Target, tRNA dimethylallyltransferase from Spiroplasma citri: MHPNNRKRVWRALEYYLQTGILKSSNDHHRNEWYIEPYIIGLLPDKAELHQYLFDRVLRLTKQGLFAEVEAAYKYCNYDLTKQSMKIIGCSEIIRYLKGELSYEATLAAMVQANKFYAKKQITWFKHQLTNVHWYSFSYSQFDNLCQKIIVELKNSNYLKL

Starting minibinder, 94 residues: GDDFEDLDLANMSPEELEEIRERAEEEAREGVFEMVREEFGDEIDDEDALRAMADEYLAALIAFMAYSYAGPGSEEDLLEFLKAQKDAHLALLQ

In silico complex, binder last:
Amino acid sequence: MHPNNRKRVWRALEYYLQTGILKSSNDHHRNEWYIEPYIIGLLPDKAELHQYLFDRVLRLTKQGLFAEVEAAYKYCNYDLTKQSMKIIGCSEIIRYLKGELSYEATLAAMVQANKFYAKKQITWFKHQLTNVHWYSFSYSQFDNLCQKIIVELKNSNYLKL
Amino acid sequence: GDDFEDLDLANMSPEELEEIRERAEEEAREGVFEMVREEFGDEIDDEDALRAMADEYLAALIAFMAYSYAGPGSEEDLLEFLKAQKDAHLALLQ
Repeated sequence: MHPNNRKRVWRALEYYLQTGILKSSNDHHRNEWYIEPYIIGLLPDKAELHQYLFDRVLRLTKQGLFAEVEAAYKYCNYDLTKQSMKIIGCSEIIRYLKGELSYEATLAAMVQANKFYAKKQITWFKHQLTNVHWYSFSYSQFDNLCQKIIVELKNSNYLKL
Repeated sequence: GDDFEDLDLANMSPEELEEIRERAEEEAREGVFEMVREEFGDEIDDEDALRAMADEYLAALIAFMAYSYAGPGSEEDLLEFLKAQKDAHLALLQ
């Protein structure tokens, strides 16, 4: 929608990184600061991402997420209009605490909230940033992807010989 | 042109580089915030929450790009970078 804003952001990031390199300077680094960026974006396999998000919900539950949400809810004087991006699934847990959802329905709703959030992040990165080299990966095959990327960079101008 | 066009970074003092770096950081922060607000502002009406999301997205972008500007490393350095990028992507989900 605003392609000039993306260009401004990208240019600003380039200068931020370049000036960081030059500030750490010795003569060798100054001579090499013109390395063109090769920006790598990783996209997880959808089915594996969904399993990861399910496992994450279970892990957070074992770590006491329900008790944390209950305490925060009481601290906010039971005011549901206060939200934090740090606690995905908070409203679902509060519905459980009110008796509106079963435990299993709460977990399922939390997983769906996590899936929705992950989709929005991926969509944002894919649509707003056009100079990123995207690679799909499987968590179980991550090493194979890494070797593929290494070979590609060895055969390109990004790895100086 | 943008605010950084035609700068001669290689001949700048450390103080001049720091000033440009601070301007670049602020420009990136504001630009990413504007992009996040445009995309998510209809669904998230808390400006502090949008700012926090934008700061996380900016940090992830910087982490993704840093290897490319650090110059040619060993294969081991590249592997460490790819692992860190995977972990940074997963951190955005938390």

The site is broad. The binder's opening loop and helix 1 lie along the target's R8 to K23, then reach its K120 and W124. Helix 2 covers the target's L13, L17 and F125, while helix 3 runs beside its I40 to L42 strand and C146 to K154 helix. All structures, and all gains, losses and ties, are computed rather than measured. Each design is compared with the reference, the best so far, and replacements always refer to the binder.

## Design 1

Y69W+L92N leaves predicted binding essentially unchanged. Tyrosine 69 lies against the target's L17, Q18 and P37, whereas tryptophan turns to W33. Asparagine 92 gives up leucine's contact with target F125 and its backbone hydrogen bond to Q121. New contacts elsewhere may compensate. The start remains the reference.

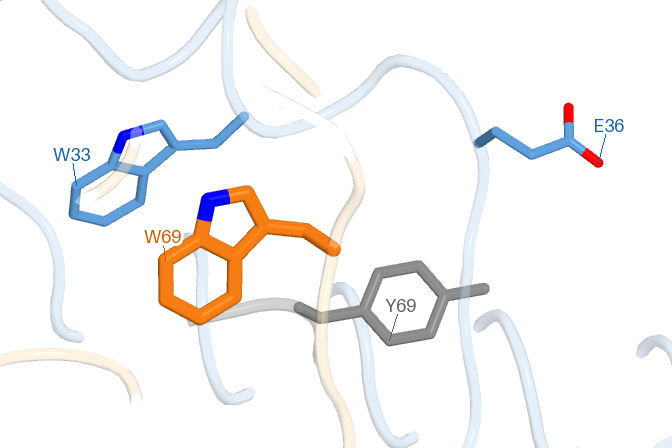
Y69W near target W33 and E36, with the old side chain gray, the new one orange and target residues blue. Only one of the repeated predictions is pictured each time, with dashes for its possible hydrogen bonds; some don't hold up in repeat predictions, and the text doesn't count them.

## Design 2

M65R+A66L is predicted to impair binding and is dropped. Methionine 65 rests on the target's hydrophobic L13, L17 and I39, but arginine moves to W10 and E14. Leucine 66 reaches target I40. The third replacement in this design, P72L, shares in the result, though neither side chain does more than graze the target. Putting a charge beside a greasy patch is the likeliest cost.

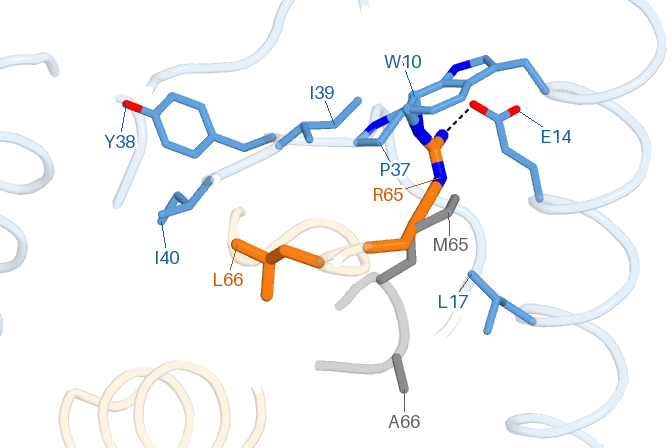
M65R and A66L among target W10, E14, L17, I39 and I40.

## Design 3

With E5Y+L82N, the design ranks far lower and is discarded. No reliable pose emerges, so the new contacts are unknown. The binder's E5 only brushes target Y15, but its L82 sits among I40, C146 and I149. A polar amide probably suits that hydrophobic spot poorly.

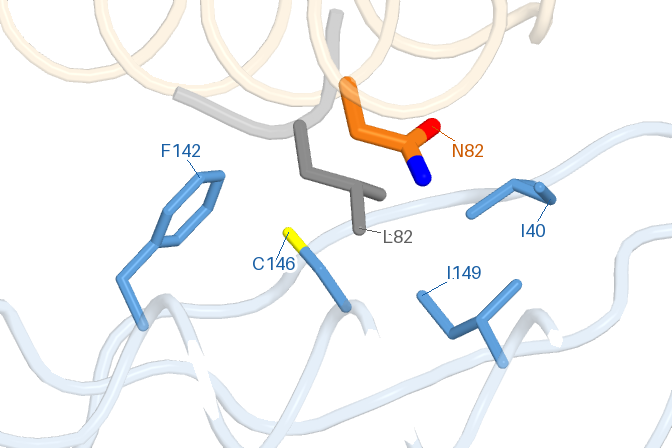
L82N with target I40, F142, C146 and I149.

## Design 4

E27R+L58Q ranks about level, and the reference stays. Arginine 27 keeps the contact with target A12 but loses glutamate's salt bridge to R8, and the binder's E34 loses its bridge to R8 too. Position 58 goes from skimming target L13 to no lasting contact. The R8 bridges appear dispensable.

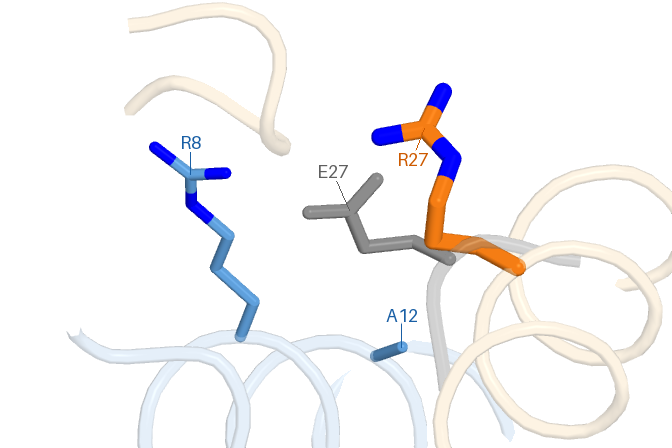
E27R beside target R8 and A12.

## Design 5

Y57F+M65F improves predicted binding and becomes the reference. Phenylalanine 57 keeps tyrosine's contacts with target Q121, W124 and F125 without the hydroxyl. Phenylalanine 65 retains methionine's partners and adds target W10 and L129. The ring plausibly fills this hydrophobic patch better, though neither replacement is tested alone.

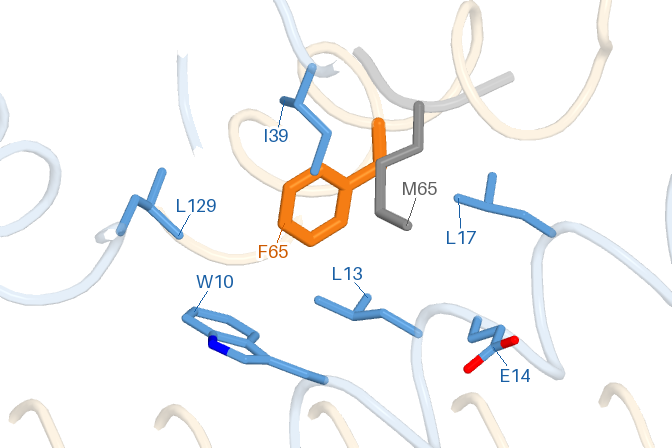
M65F among target W10, L13, L17, I39 and L129.

## Design 6

The modelled interaction gets stronger with A24S+A60R+S68K, and all three are carried forward. Serine 24 stays against target Y15 and Y16, adding contact with A12 and a hydrogen bond to the Y16 backbone. Arginine 60, like alanine, lies on target F125. Lysine 68 trades serine's P37 contact and Y38 backbone hydrogen bond for packing on target I39. A small hydroxyl and longer side chains could each contribute.

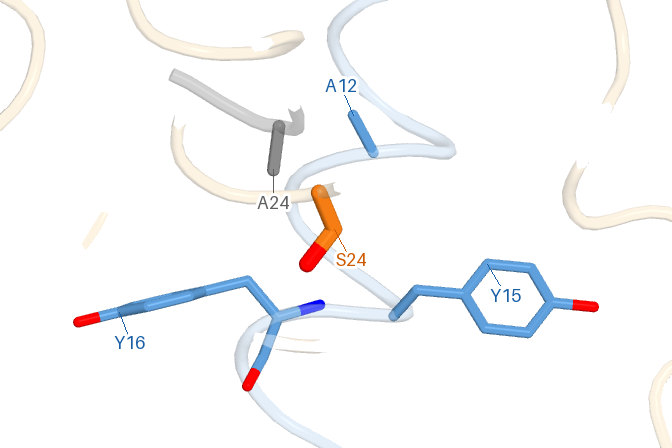
A24S beside target A12, Y15 and Y16.

## Design 7

E38I+L78F is expected to hurt considerably and is not kept. Isoleucine 38 loses glutamate's contact with target M1. Position 78 shifts from target L159 to I40, I149 and L153, seemingly good company for a ring. However, the binder's F64 loses I39 and V132, and its Y67 loses a hydrogen bond to the Y38 backbone. The added bulk may displace helix 2.

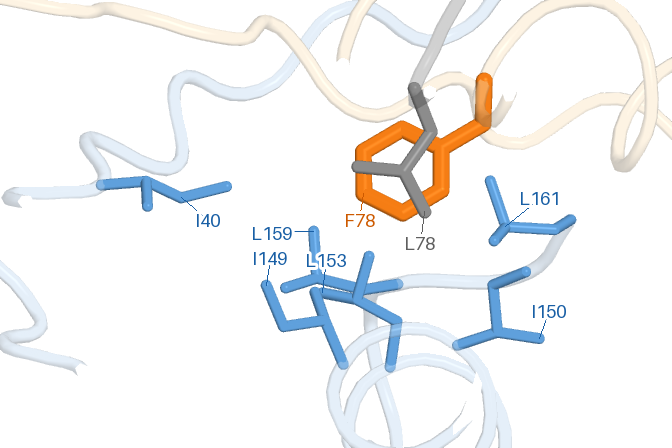
L78F among target I40, I149, L153 and L159.

## Design 8

Predicted binding is sharply reduced by E18Q+E39M, so the reference holds. Glutamine 18 turns a salt bridge with target K23 into a neutral hydrogen bond. Methionine 39 still touches target W124 but loses K120, including a backbone hydrogen bond. Both replacements remove an acid near a target lysine, which may explain the drop.

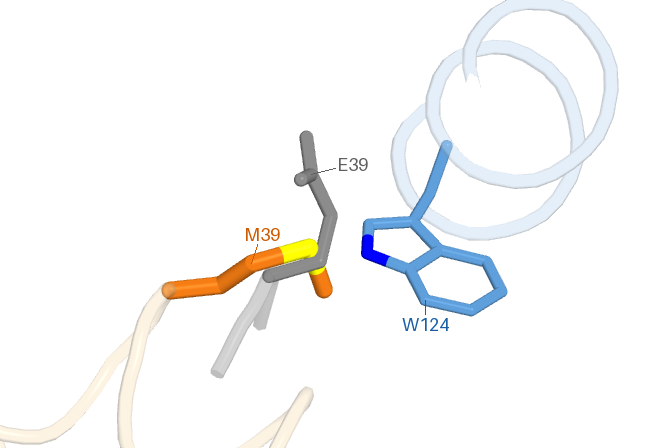
E39M beside target W124.

## Design 9

A28V+F40M ranks lower and is set aside. Valine 28 adds target A12 to alanine's contact with L13. Methionine 40 keeps target K120 and W124 but lacks phenylalanine's reach to Y117 and Q121. That lost packing could matter, as could crowding by a branched valine, which also favors helices less than alanine does.

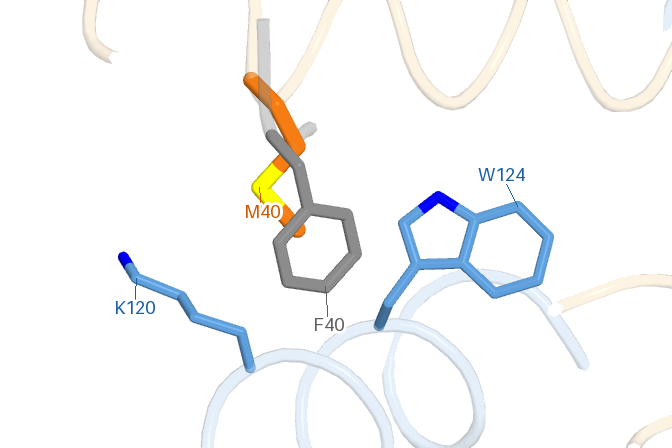
F40M beside target K120 and W124.

## Design 10

With I20L+P72K, the modelled interaction gets much weaker, and neither is retained. Leucine 20 adds target Y15 to the existing T19 contact, but nearby the binder's L9 loses T19 and its S24 loses the Y16 hydrogen bond. Lysine 72 leaves target L159 for E32 and I35. Disturbed helix 1 packing or a loop loosened by losing proline could be responsible.

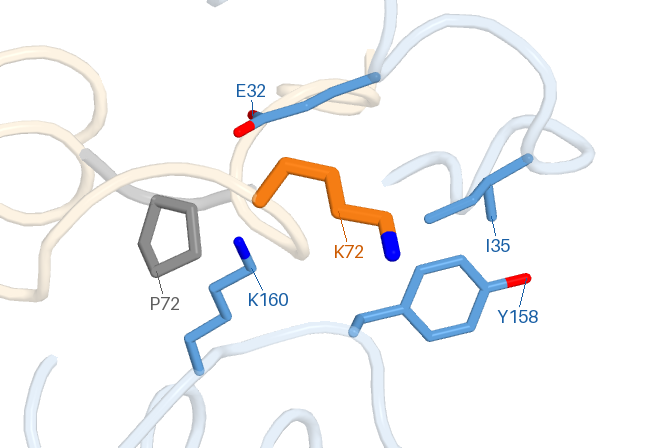
P72K near target E32, I35, Y158 and K160.

## Design 11

R60S+L90F reduces predicted binding and is dropped. Serine 60 still touches target F125. Phenylalanine 90 keeps target Y52 and exchanges Y139 for L49, L53 and A118, while the binder's F65 slips off L13 and E14. The ring's local gains may come at the expense of helix 2's fit.

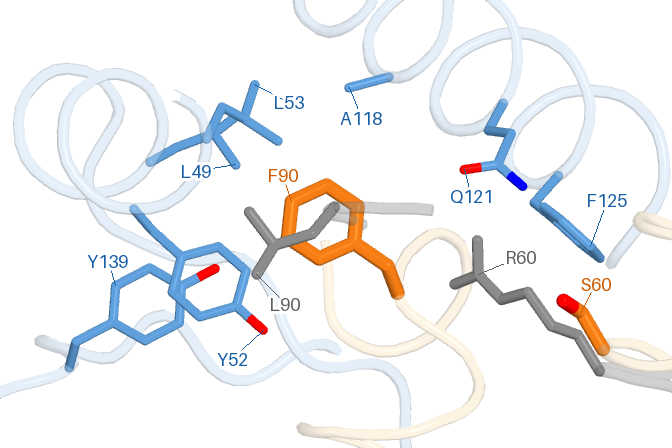
L90F and R60S with target L49, Y52, L53, A118 and F125.

## Design 12

R60V+Q94E is expected to hurt, leaving the reference in place. Valine 60 also keeps target F125. Glutamate 94 loses glutamine's backbone hydrogen bond to target R56 and hardly meets it, despite the opposite charge. Both designs that shorten R60 rank lower, hinting that its length or charge helps, but each has another replacement.

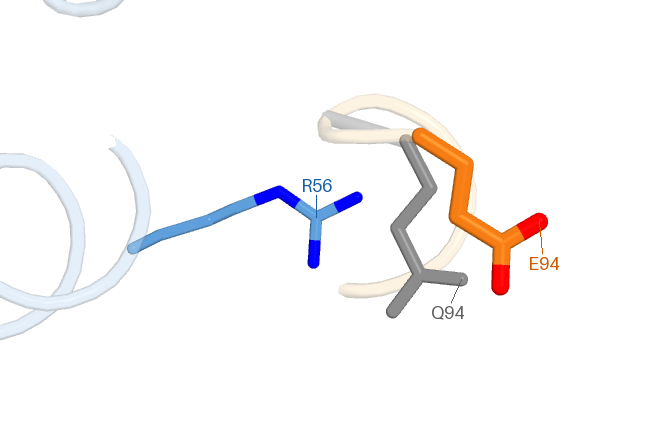
Q94E near target R56.

## Design 13

F40M+A49E ranks higher and becomes the reference. Methionine 40 again keeps only target K120 and W124, and position 49 has no persistent contact before or after. Elsewhere, the binder's F57 gains Y117, F64 gains F125, and D87 hydrogen-bonds to Y52. The replaced residues' own contacts do not explain the gain. Since F40M appears in both outcomes, its partner seems decisive, casting suspicion on A28V in design 9.

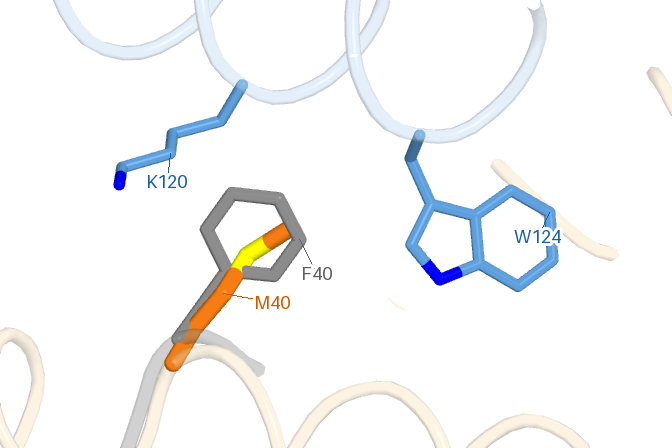
F40M with target K120 and W124.

## Design 14

A10E+M40W+G71I is predicted to impair binding severely and is discarded. Position 10 moves from target H28 to R30. Tryptophan 40 meets the same K120 and W124 as methionine, and isoleucine 71, like glycine, finds no steady partner. The binder's I44 loses F116, and its F64 loses G41 and F125. Extra bulk at 40 or a loop deprived of glycine's flexibility may shift the helices.

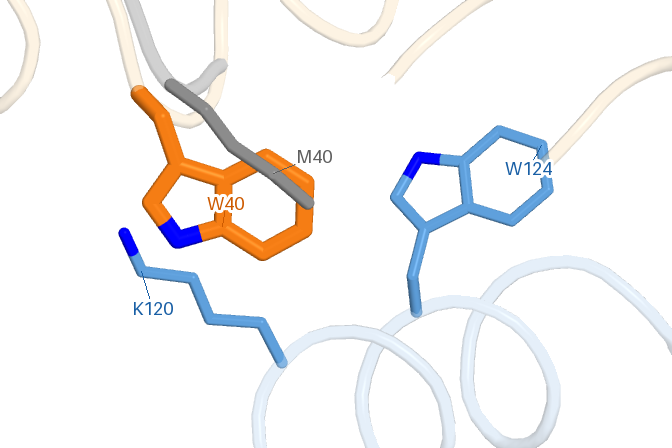
M40W beside target K120 and W124.

## Design 15

M40W+G71I+D77A ranks far lower and is not kept. Tryptophan 40 again adds no partner, isoleucine 71 merely grazes target Y158, and position 77 stays clear of the target. The binder's I44, F57 and F64 lose F116, Y117 and W134, respectively. The repeated drop implicates M40W, G71I or both.

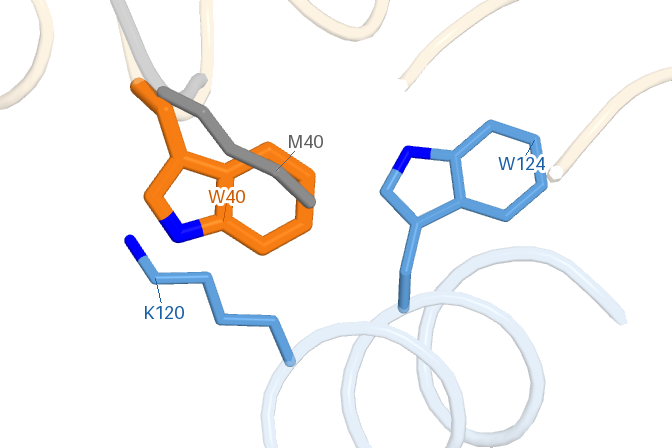
M40W against target K120 and W124.

## What the target wants

Design 13 is the overall best, carrying A24S+F40M+A49E+Y57F+A60R+M65F+S68K. It ranks far above the start, with a confidently predicted interface.

Final sequence: GDDFEDLDLANMSPEELEEIRERSEEEAREGVFEMVREEMGDEIDDEDELRAMADEFLARLIAFFAYKYAGPGSEEDLLEFLKAQKDAHLALLQ

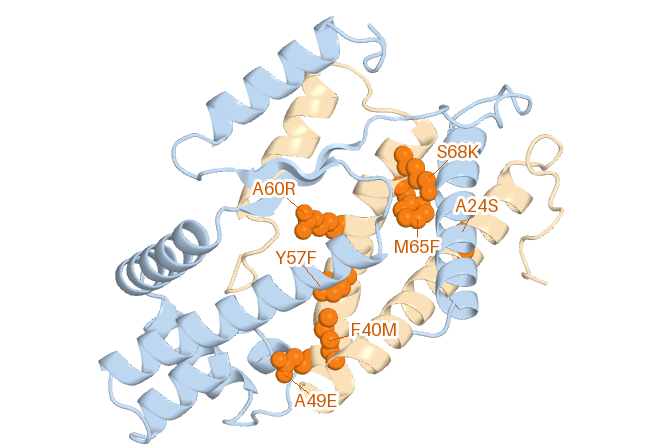
The final complex, with the target pale blue, the binder pale orange and side chains that differ from the start as orange spheres.

The predictions favor a hydrophobic face on helix 2. The binder's F57 and L61 cover target W124 and F125, F64 spans I39 to W134, and F65 lies on W10, L13 and L17. On helix 3, leucines at 78 and 82 suit the patch around target I40 and C146 to L153. Around this core, the favored binder has a small serine at 24 against target Y16, arginine at 60 by Q121 and F125, and acids at 18 and 39 near K23 and K120. Methionine or phenylalanine can serve at 40, while the salt bridges to target R8 seem optional.

The predictions disfavor designs with charge at 65, a polar residue at 82, larger rings at 40, 78 or 90, or loss of the loop's G71 or P72. Each of these comes with other replacements, so individual blame remains an inference. Extra contacts at one position are a poor guide when the neighboring helices lose theirs.